Q: The two sequences are below. What is the target, and which part of it does the binder face?
Target: MTVYDKIVLTFGRKFEGRLLPEILEGAMNYVGHGEARLAFEILCDHIAEHDVVITLAEYNEAIILAEEMGSNFEELPFVYIRKNLVVD
Starting nanobody: QVQLQESGGGLVQPGGSLRLSCAASGSTISNYLMGWYRQDPGKGRELVALITKKGTKTYAGSVKGRFTISRDNAKNTVYLEMSSLKPEDTAVYYCNAQRLTLNGDLEGFWGQGTQVTVSS

The two are predicted to dock like this:
Amino acid sequence: MTVYDKIVLTFGRKFEGRLLPEILEGAMNYVGHGEARLAFEILCDHIAEHDVVITLAEYNEAIILAEEMGSNFEELPFVYIRKNLVVD
Amino acid sequence: QVQLQESGGGLVQPGGSLRLSCAASGSTISNYLMGWYRQDPGKGRELVALITKKGTKTYAGSVKGRFTISRDNAKNTVYLEMSSLKPEDTAVYYCNAQRLTLNGDLEGFWGQGTQVTVSS
Repeated sequence: MTVYDKIVLTFGRKFEGRLLPEILEGAMNYVGHGEARLAFEILCDHIAEHDVVITLAEYNEAIILAEEMGSNFEELPFVYIRKNLVVD
Repeated sequence: QVQLQESGGGLVQPGGSLRLSCAASGSTISNYLMGWYRQDPGKGRELVALITKKGTKTYAGSVKGRFTISRDNAKNTVYLEMSSLKPEDTAVYYCNAQRLTLNGDLEGFWGQGTQVTVSS
């Protein structure tokens, strides 16, 4: 279990109530299989796909995580999220 | 803990330029997401620009092409170069440093702010 397992699970829990439970659980299940980066990327894909509104703080958490784990936050879904779904 | 102090604000005519600085002390900024935010009276703080620890920059649409964020980790300082300033850029500008803790919490520190006024 990496330090990112805990951080990704903590980040994912923020979306309870904004994503269907089965969609959220499906993404977060990858953390338990040692795939925290994949879990995070799938979660962000779902945020974009379902037009989930997020806070600026949540966006900042996402770009910090993306950079730490090597996800490209200059591409989709992150650019779509930044332009369309971030409030405040 | 990080202490942040902004400077470089002032009164400038439309079309003018300013350079804001954010000097950090108490800790190095090298592992922080650094940012500039601004606040109009009666509103929340809005993002102006971010720069990651690896140097990747993100801008609010309203300032893209006019503002440039940069960081100098050796001087423990972040800058905002503002050009083609407009009256709507009038605000208090705040520097911010953020990182994720091991528990996944976003830890952040704010400066005191510097006033930028764009008026003819």

A: The target is a MafI family immunity protein from Pseudomonas sp. M47T1, possibly one domain of it. The binder is a nanobody of 120 residues, numbered sequentially along the chain. It faces a largely helical surface. Leu56, Ala57, Ile63, Ile64, Leu65 and Phe73 of the target offer apolar contact, while Asn60, Glu61, Glu67, Glu68 and Arg82 add polar groups and charge. In the starting model, the binder's Leu33 (CDR1) packs against Asn60, Ile63 and Ile64, Thr52 and Lys53 (CDR2) meet Glu67 and Glu68, and CDR3 covers Asn60, Glu61 and the nearby leucine and isoleucines. Structures and outcomes here are all computed; no experiment has tested any of them.

Q: The first variant is Thr58Gln + Leu106Tyr, one mutation in CDR2 and one late in CDR3. How does it fare against the start?

A: It is predicted to strengthen binding, and both mutations enter the working design. Thr58 only packs on the target's Arg82, whereas Gln58 hydrogen-bonds to Tyr59 and Arg82. Leu106 lies on Ala57 and Glu61; Tyr106 lies on Glu61 and Ile64. Gln58's longer polar side chain probably helps it reach those partners, but the pair was changed together, so neither mutation can claim the gain.

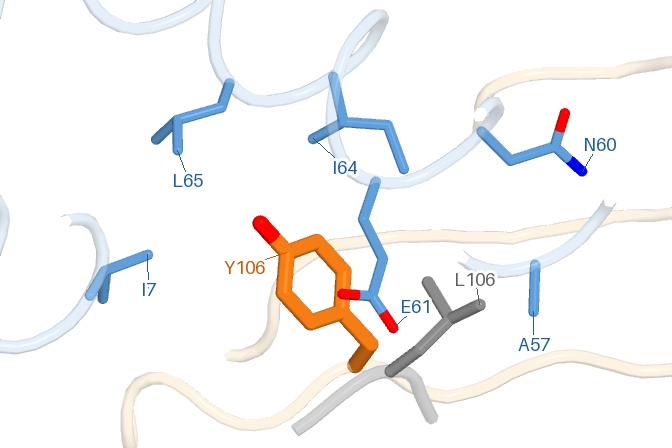
Leu106Tyr in close-up, with the old side chain gray, the new one orange, and target residues including Ala57, Glu61 and Ile64 blue. In every panel, a dashed line is a polar contact in that particular model; some don't hold up in repeat predictions, and the text doesn't count them.

Q: Next is Leu50Lys, also in CDR2. What does the prediction say?

A: This variant falls far behind the working design, which stays as it was. Leu50 packs on the target's Tyr59. With Lys50, the model settles on no reliable placement. A likely reason is that a charged side chain is a poor substitute for an apolar one against that ring.

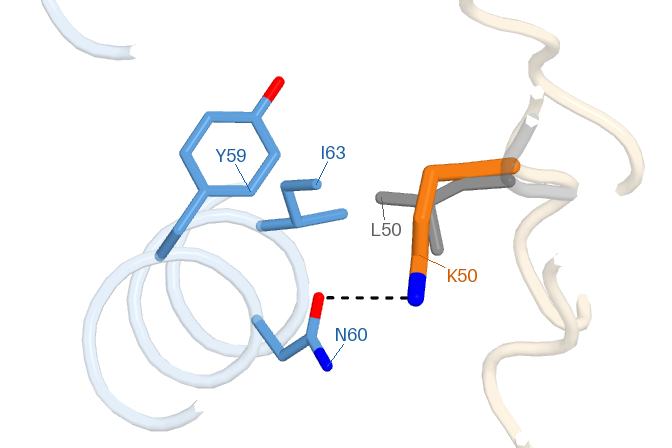
Leu50Lys beside target residues Tyr59, Asn60 and Ile63.

Q: And Lys53Ala, in the same loop?

A: The prediction shows essentially no change, so Lys53 is kept. Lys53 forms a salt bridge with Glu68 of the target, and its backbone hydrogen-bonds to Glu67. Alanine gives up the salt bridge but keeps the backbone bond. The lost charge pair seems to contribute little here.

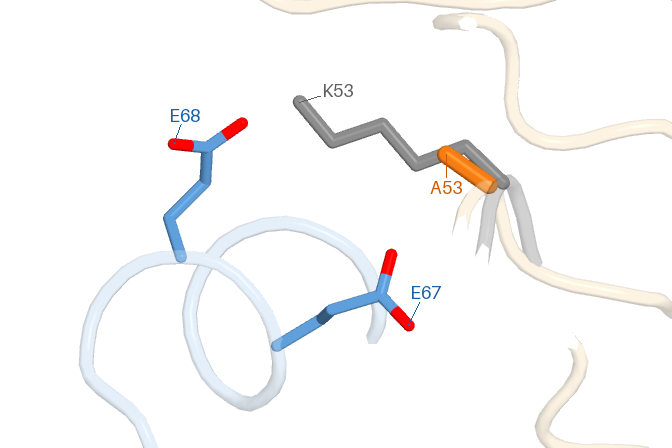
Lys53Ala beside target residues Glu67 and Glu68.

Q: What about Leu33Ser, in CDR1?

A: A large predicted loss; the mutation is not carried forward. Leu33 packs on Asn60, Ile63 and Ile64, and the model finds no dependable position for Ser33. Serine is smaller and polar, so it probably cannot replace leucine's apolar contact with the two isoleucines.

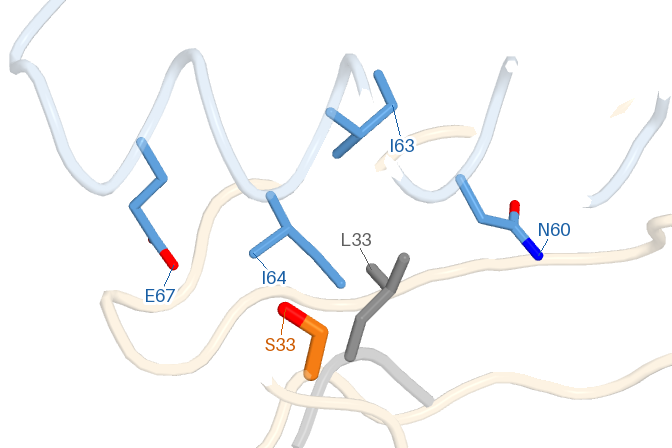
Leu33Ser beside target residues Asn60, Ile63, Ile64 and Glu67.

Q: Then comes Thr56Ile, in CDR2. Where does it land?

A: It comes out ahead in the prediction, and Ile56 joins the working design. Both side chains pack on the target's Phe73, so the list of partners is unchanged. The larger, fully apolar isoleucine presumably suits that aromatic ring better. As a single mutation, it owns this gain.

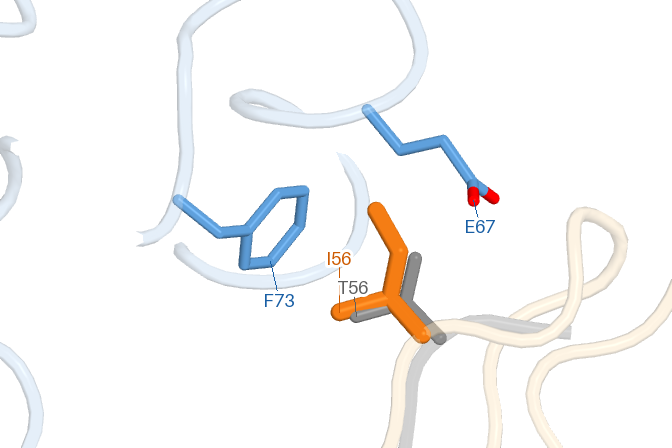
Thr56Ile beside target residues Glu67 and Phe73.

Q: Now Leu33Tyr + Lys54His, one mutation in CDR1 and one in CDR2?

A: Binding is predicted to weaken greatly, so Leu33 and Lys54 remain. Leu33 packs on Asn60, Ile63 and Ile64; Lys54 packs on Glu67 and bonds to it through its backbone. Neither replacement is placed with confidence. Tyrosine's bulk may be a problem at 33, but this pair alone cannot divide the blame.

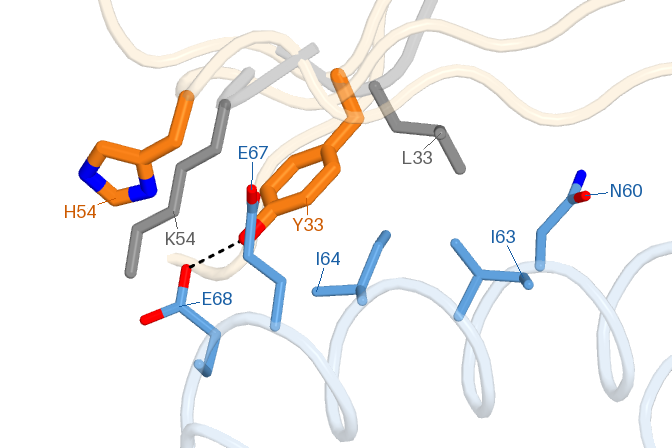
Leu33Tyr and Lys54His beside target residues Asn60, Ile63, Ile64, Glu67 and Glu68.

Q: How does Thr52Phe, in CDR2, compare with the working design?

A: Far behind it, by prediction, and Thr52 stays. The threonine hydrogen-bonds to the target's Glu67 and packs on it. Phenylalanine cannot make that side-chain hydrogen bond and is much larger, which may be why the model gives it no settled position.

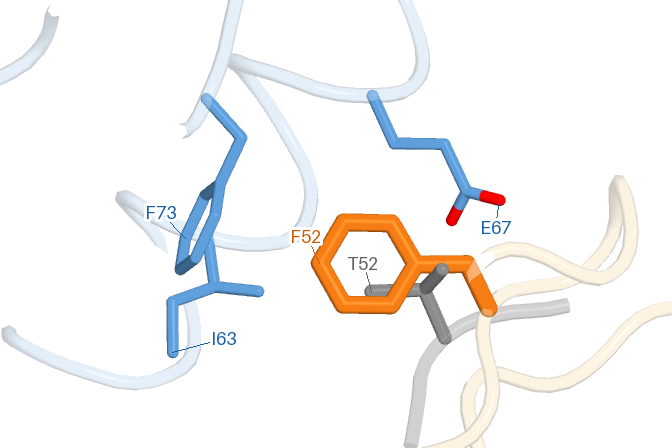
Thr52Phe beside target residues Ile63, Glu67 and Phe73.

Q: At the same position, what does Thr52Arg do?

A: It is predicted to impair binding severely, and Thr52 is retained. On charge alone, arginine might be expected to suit Glu67, yet its modelled position is unreliable too. Size is the plausible objection, since the bulky phenylalanine meets the same fate.

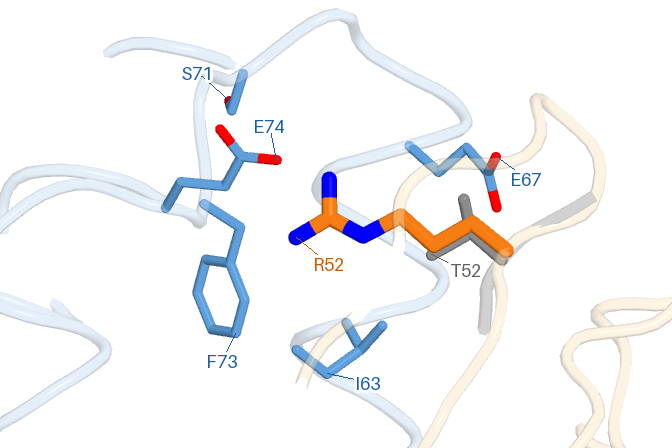
Thr52Arg beside target residues Ile63, Glu67, Ser71, Phe73 and Glu74.

Q: Moving to CDR3, what is the effect of Asn96Ser?

A: The two designs are predicted to be about level, and Asn96 is kept. Asn96 makes only slight contact with the target's Asn60, and Ser96 makes none that lasts. With so little contact at stake, a small effect is unsurprising.

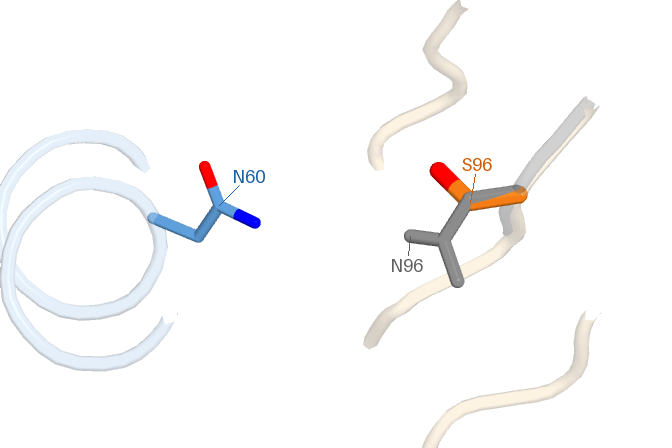
Asn96Ser beside target residue Asn60.

Q: Back in CDR1, how does Leu33Phe do?

A: It comes out behind in the prediction, though less severely than Ser33, and Leu33 stays. Phe33 still packs on Ile63 and Ile64 and adds Glu67, but loses Asn60. Elsewhere, the binder's Leu50 no longer packs on Tyr59, and Gln98 loses its hydrogen bond to Asn60. The larger aromatic ring may disturb its neighbors.

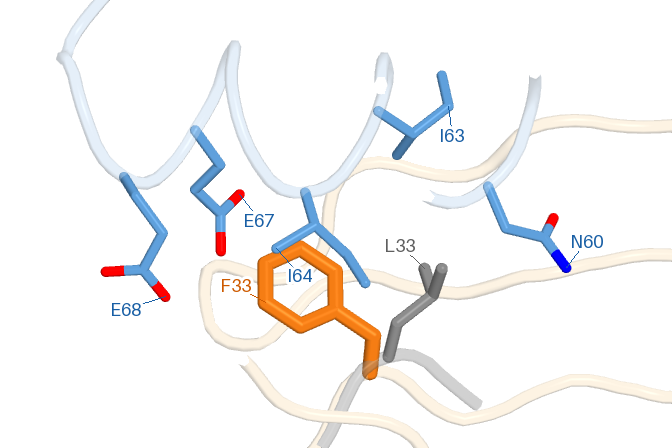
Leu33Phe beside target residues Asn60, Ile63, Ile64, Glu67 and Glu68.

Q: What of Leu50Pro + Gln98Arg, spanning CDR2 and CDR3?

A: This variant is predicted to weaken binding, and neither mutation is adopted. Leu50 packs on Tyr59, but Pro50 shifts to Ile63. Gln98 hydrogen-bonds to Asn60 and packs on Ile64; Arg98 packs on both without that bond. Gln58 also loses its bond to Arg82. Less hydrogen bonding may explain the drop, but the two mutations cannot be separated.

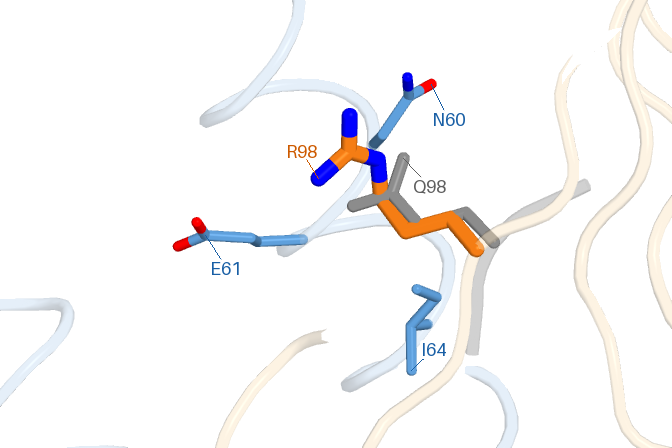
Gln98Arg beside target residues Asn60, Glu61 and Ile64.

Q: Tyr59Asp alters the binder's own Tyr59, in CDR2. Does that matter?

A: Hardly at all, according to the prediction; the working design keeps its tyrosine. This residue bonds to the target's Arg82 through its backbone, and Asp59 does the same. Since the side chain is not what makes the contact, exchanging it probably costs little.

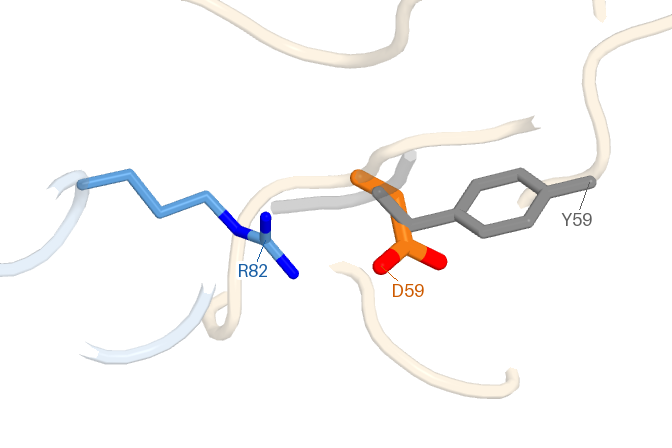
Tyr59Asp on the binder beside target residue Arg82.

Q: Next, Gly104Arg + Tyr106Phe, both in CDR3?

A: The pair is predicted to leave binding about where it was, and is not carried forward. Gly104 and Arg104 both make only glancing contact, with Arg104 near Val3, Tyr4 and Ile7. Phe106 keeps Glu61 and Ile64 and adds Ile7 and Leu65. An aromatic ring appears to be enough at 106 in this setting, though opposing effects could be hidden in the pair.

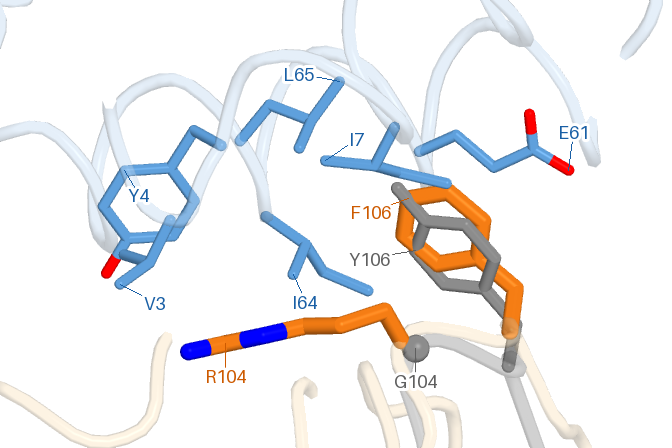
Gly104Arg and Tyr106Phe beside target residues Val3, Tyr4, Ile7, Glu61, Ile64 and Leu65.

Q: What happens with Leu33Tyr on its own?

A: A large predicted loss, so Leu33 stays once more. Tyr33 packs on Ile64 and Glu67 and gains a hydrogen bond to Glu68, but gives up Asn60 and Ile63. Leu50 and Gln98 also lose contacts with Tyr59 and Asn60. The new polar bond does not make up for this, and tyrosine is probably too large here. It also shows that Tyr33 is harmful without His54.

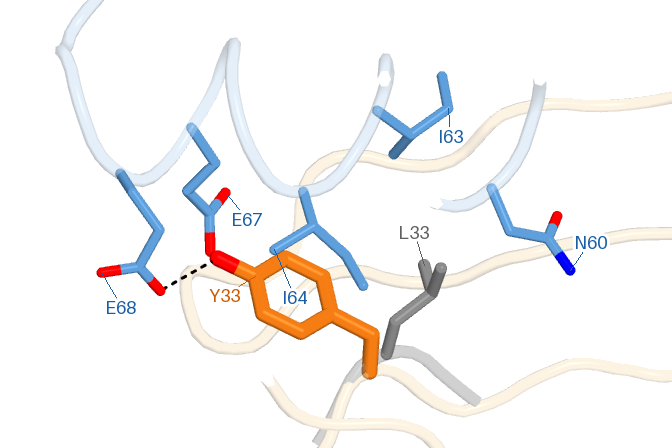
Leu33Tyr beside target residues Asn60, Ile63, Ile64, Glu67 and Glu68.

Q: And Ile56Leu + Gln58His, both in CDR2?

A: The variant is predicted to bind far more weakly, and both residues are kept. Leu56 still packs on Phe73, as Ile56 does. His58 packs on Ile63 and Phe73 but lacks Gln58's hydrogen bonds to Tyr59 and Arg82. Those lost bonds are a reasonable suspect, not a proven one, because the mutations came together.

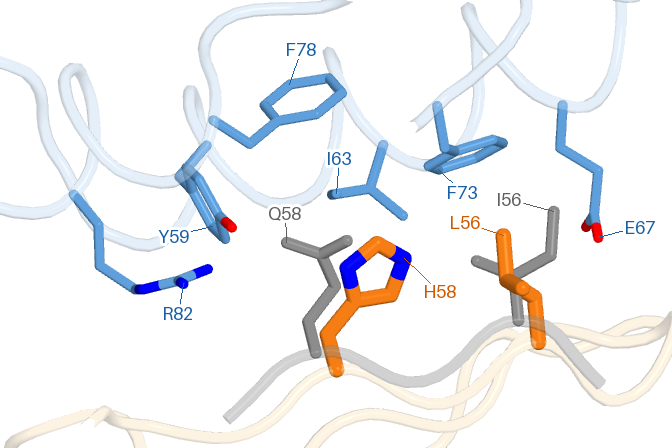
Ile56Leu and Gln58His beside target residues Tyr59, Ile63, Glu67, Phe73, Phe78 and Arg82.

Q: How about Leu50Lys + Ile56Leu?

A: It lands far behind in the prediction, leaving the working design unchanged. Leu50's packing on Tyr59 and Ile56's on Phe73 both give way to positions the model cannot fix. Lys50 alone had a similarly large cost before Ile56 was in place, so its charge may account for much of this. The share due to Leu56 is unknown.

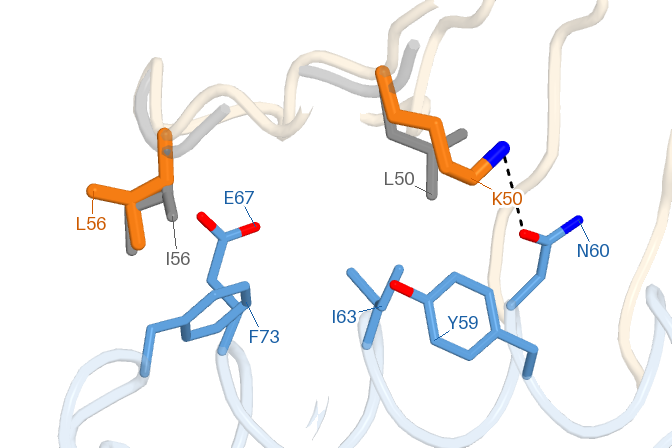
Leu50Lys and Ile56Leu beside target residues Tyr59, Asn60, Ile63, Glu67 and Phe73.

Q: In CDR3, what does Asn96Tyr + Leu100Pro do?

A: It is predicted to impair binding heavily, and neither mutation is kept. Tyr96 touches Ala57 and Asn60 only lightly. Leu100 packs on Ile7, while Pro100 packs on Ile64. Some contacts elsewhere are gained and others lost, so the contacts do not clearly explain so large a drop. Proline's rigidity may be involved.

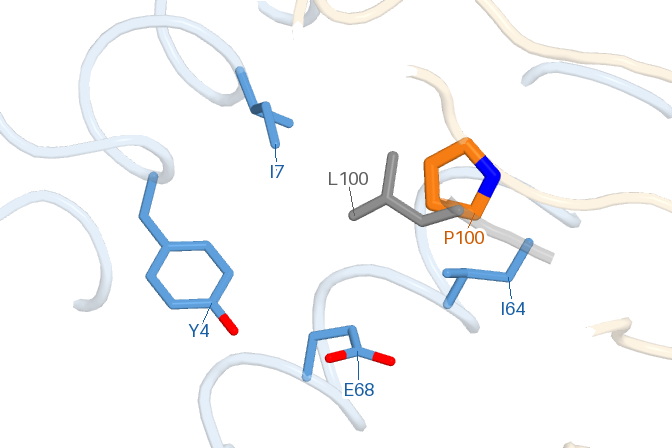
Leu100Pro beside target residues Tyr4, Ile7, Ile64 and Glu68.

Q: Then Gln98Ala, also in CDR3. Better, worse or level?

A: Better, with a large predicted gain, and Ala98 enters the working design. Gln98 hydrogen-bonds to Asn60 and packs on Ile64; Ala98 merely packs on Asn60. Meanwhile, two framework residues pick up contacts: Tyr37 and Arg45 pack on the target's Val87, and Arg45's backbone bonds to Asp88. The smaller side chain may let the binder settle closer to that end of the target, though some other contacts are lost.

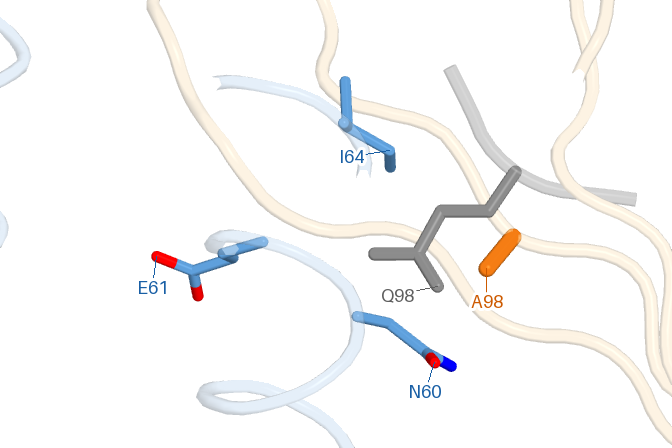
Gln98Ala beside target residues Asn60, Glu61 and Ile64.

Q: Finally, Thr52Gly, in CDR2?

A: Binding is predicted to weaken greatly, and Thr52 remains. Gly52 only grazes Glu67, having no side chain with which to hydrogen-bond. The framework contacts of Tyr37 and Arg45 with Val87 and Asp88 disappear as well, while backbone bonds from Lys53 and Gly55 to Glu67 do not compensate.

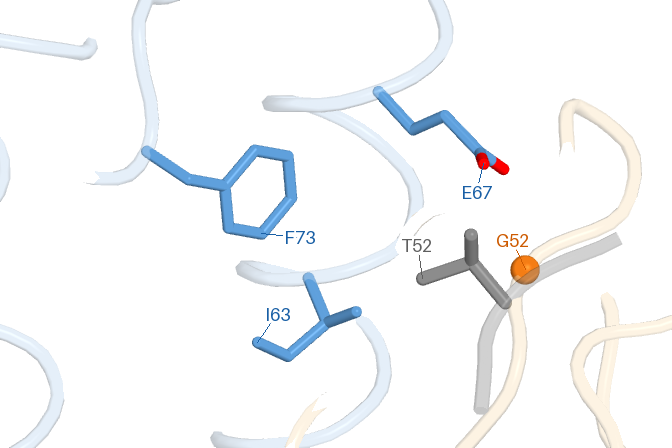
Thr52Gly beside target residues Ile63, Glu67 and Phe73.

Q: Which design is best overall, then?

A: The one carrying Thr56Ile, Thr58Gln, Gln98Ala and Leu106Tyr, with a large predicted gain over the start.
Final design: QVQLQESGGGLVQPGGSLRLSCAASGSTISNYLMGWYRQDPGKGRELVALITKKGIKQYAGSVKGRFTISRDNAKNTVYLEMSSLKPEDTAVYYCNAARLTLNGDYEGFWGQGTQVTVSS

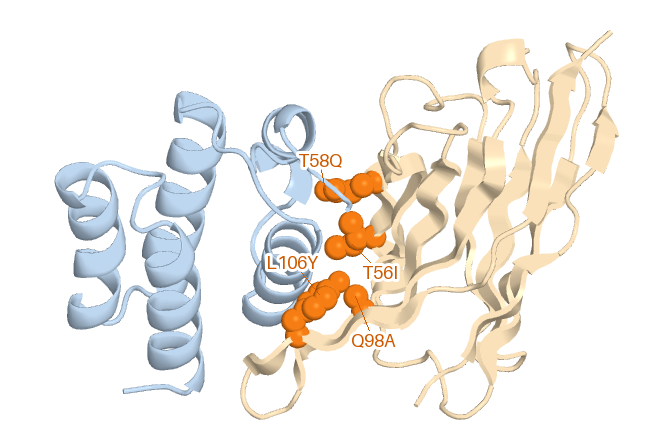
The whole final complex, with the target pale blue, the binder pale orange, and the side chains that differ from the start shown as orange spheres.

Q: What does this target want from a binder?

A: The predictions favor a medium-sized apolar side chain at 33, where leucine meets Asn60, Ile63 and Ile64; serine, phenylalanine and tyrosine all do worse. Position 50 favors leucine against Tyr59, and lysine should be avoided. Proline there was tried only alongside Arg98.

At 52, the predictions favor small, polar threonine facing Glu67. Glycine loses the hydrogen bond, and phenylalanine and arginine appear too bulky, even though arginine has the opposite charge to Glu67. Isoleucine at 56 is favored over threonine against Phe73; leucine was tested only in losing pairs. Glutamine at 58 bonds to Tyr59 and Arg82 and looks worth keeping, though no variant isolates it.

In CDR3, alanine at 98 is strongly favored over glutamine, a reminder that removing a hydrogen bond can help if the rest of the interface improves. An aromatic residue at 106 seems suitable, with tyrosine and phenylalanine about equal in a paired test. Leu100 is best left alone, since its proline variant did badly, albeit with Tyr96 present. In the final model, framework residues Tyr37, Arg45 and Trp110 add contacts around Val87, with Arg45 also pairing with Asp88.

Positions 53, 59 and 96 tolerate the single changes tried, so they offer room for other goals. The broader lesson is to match size and polarity at the central positions before adding charge: a plausible new contact does not guarantee a better predicted binder.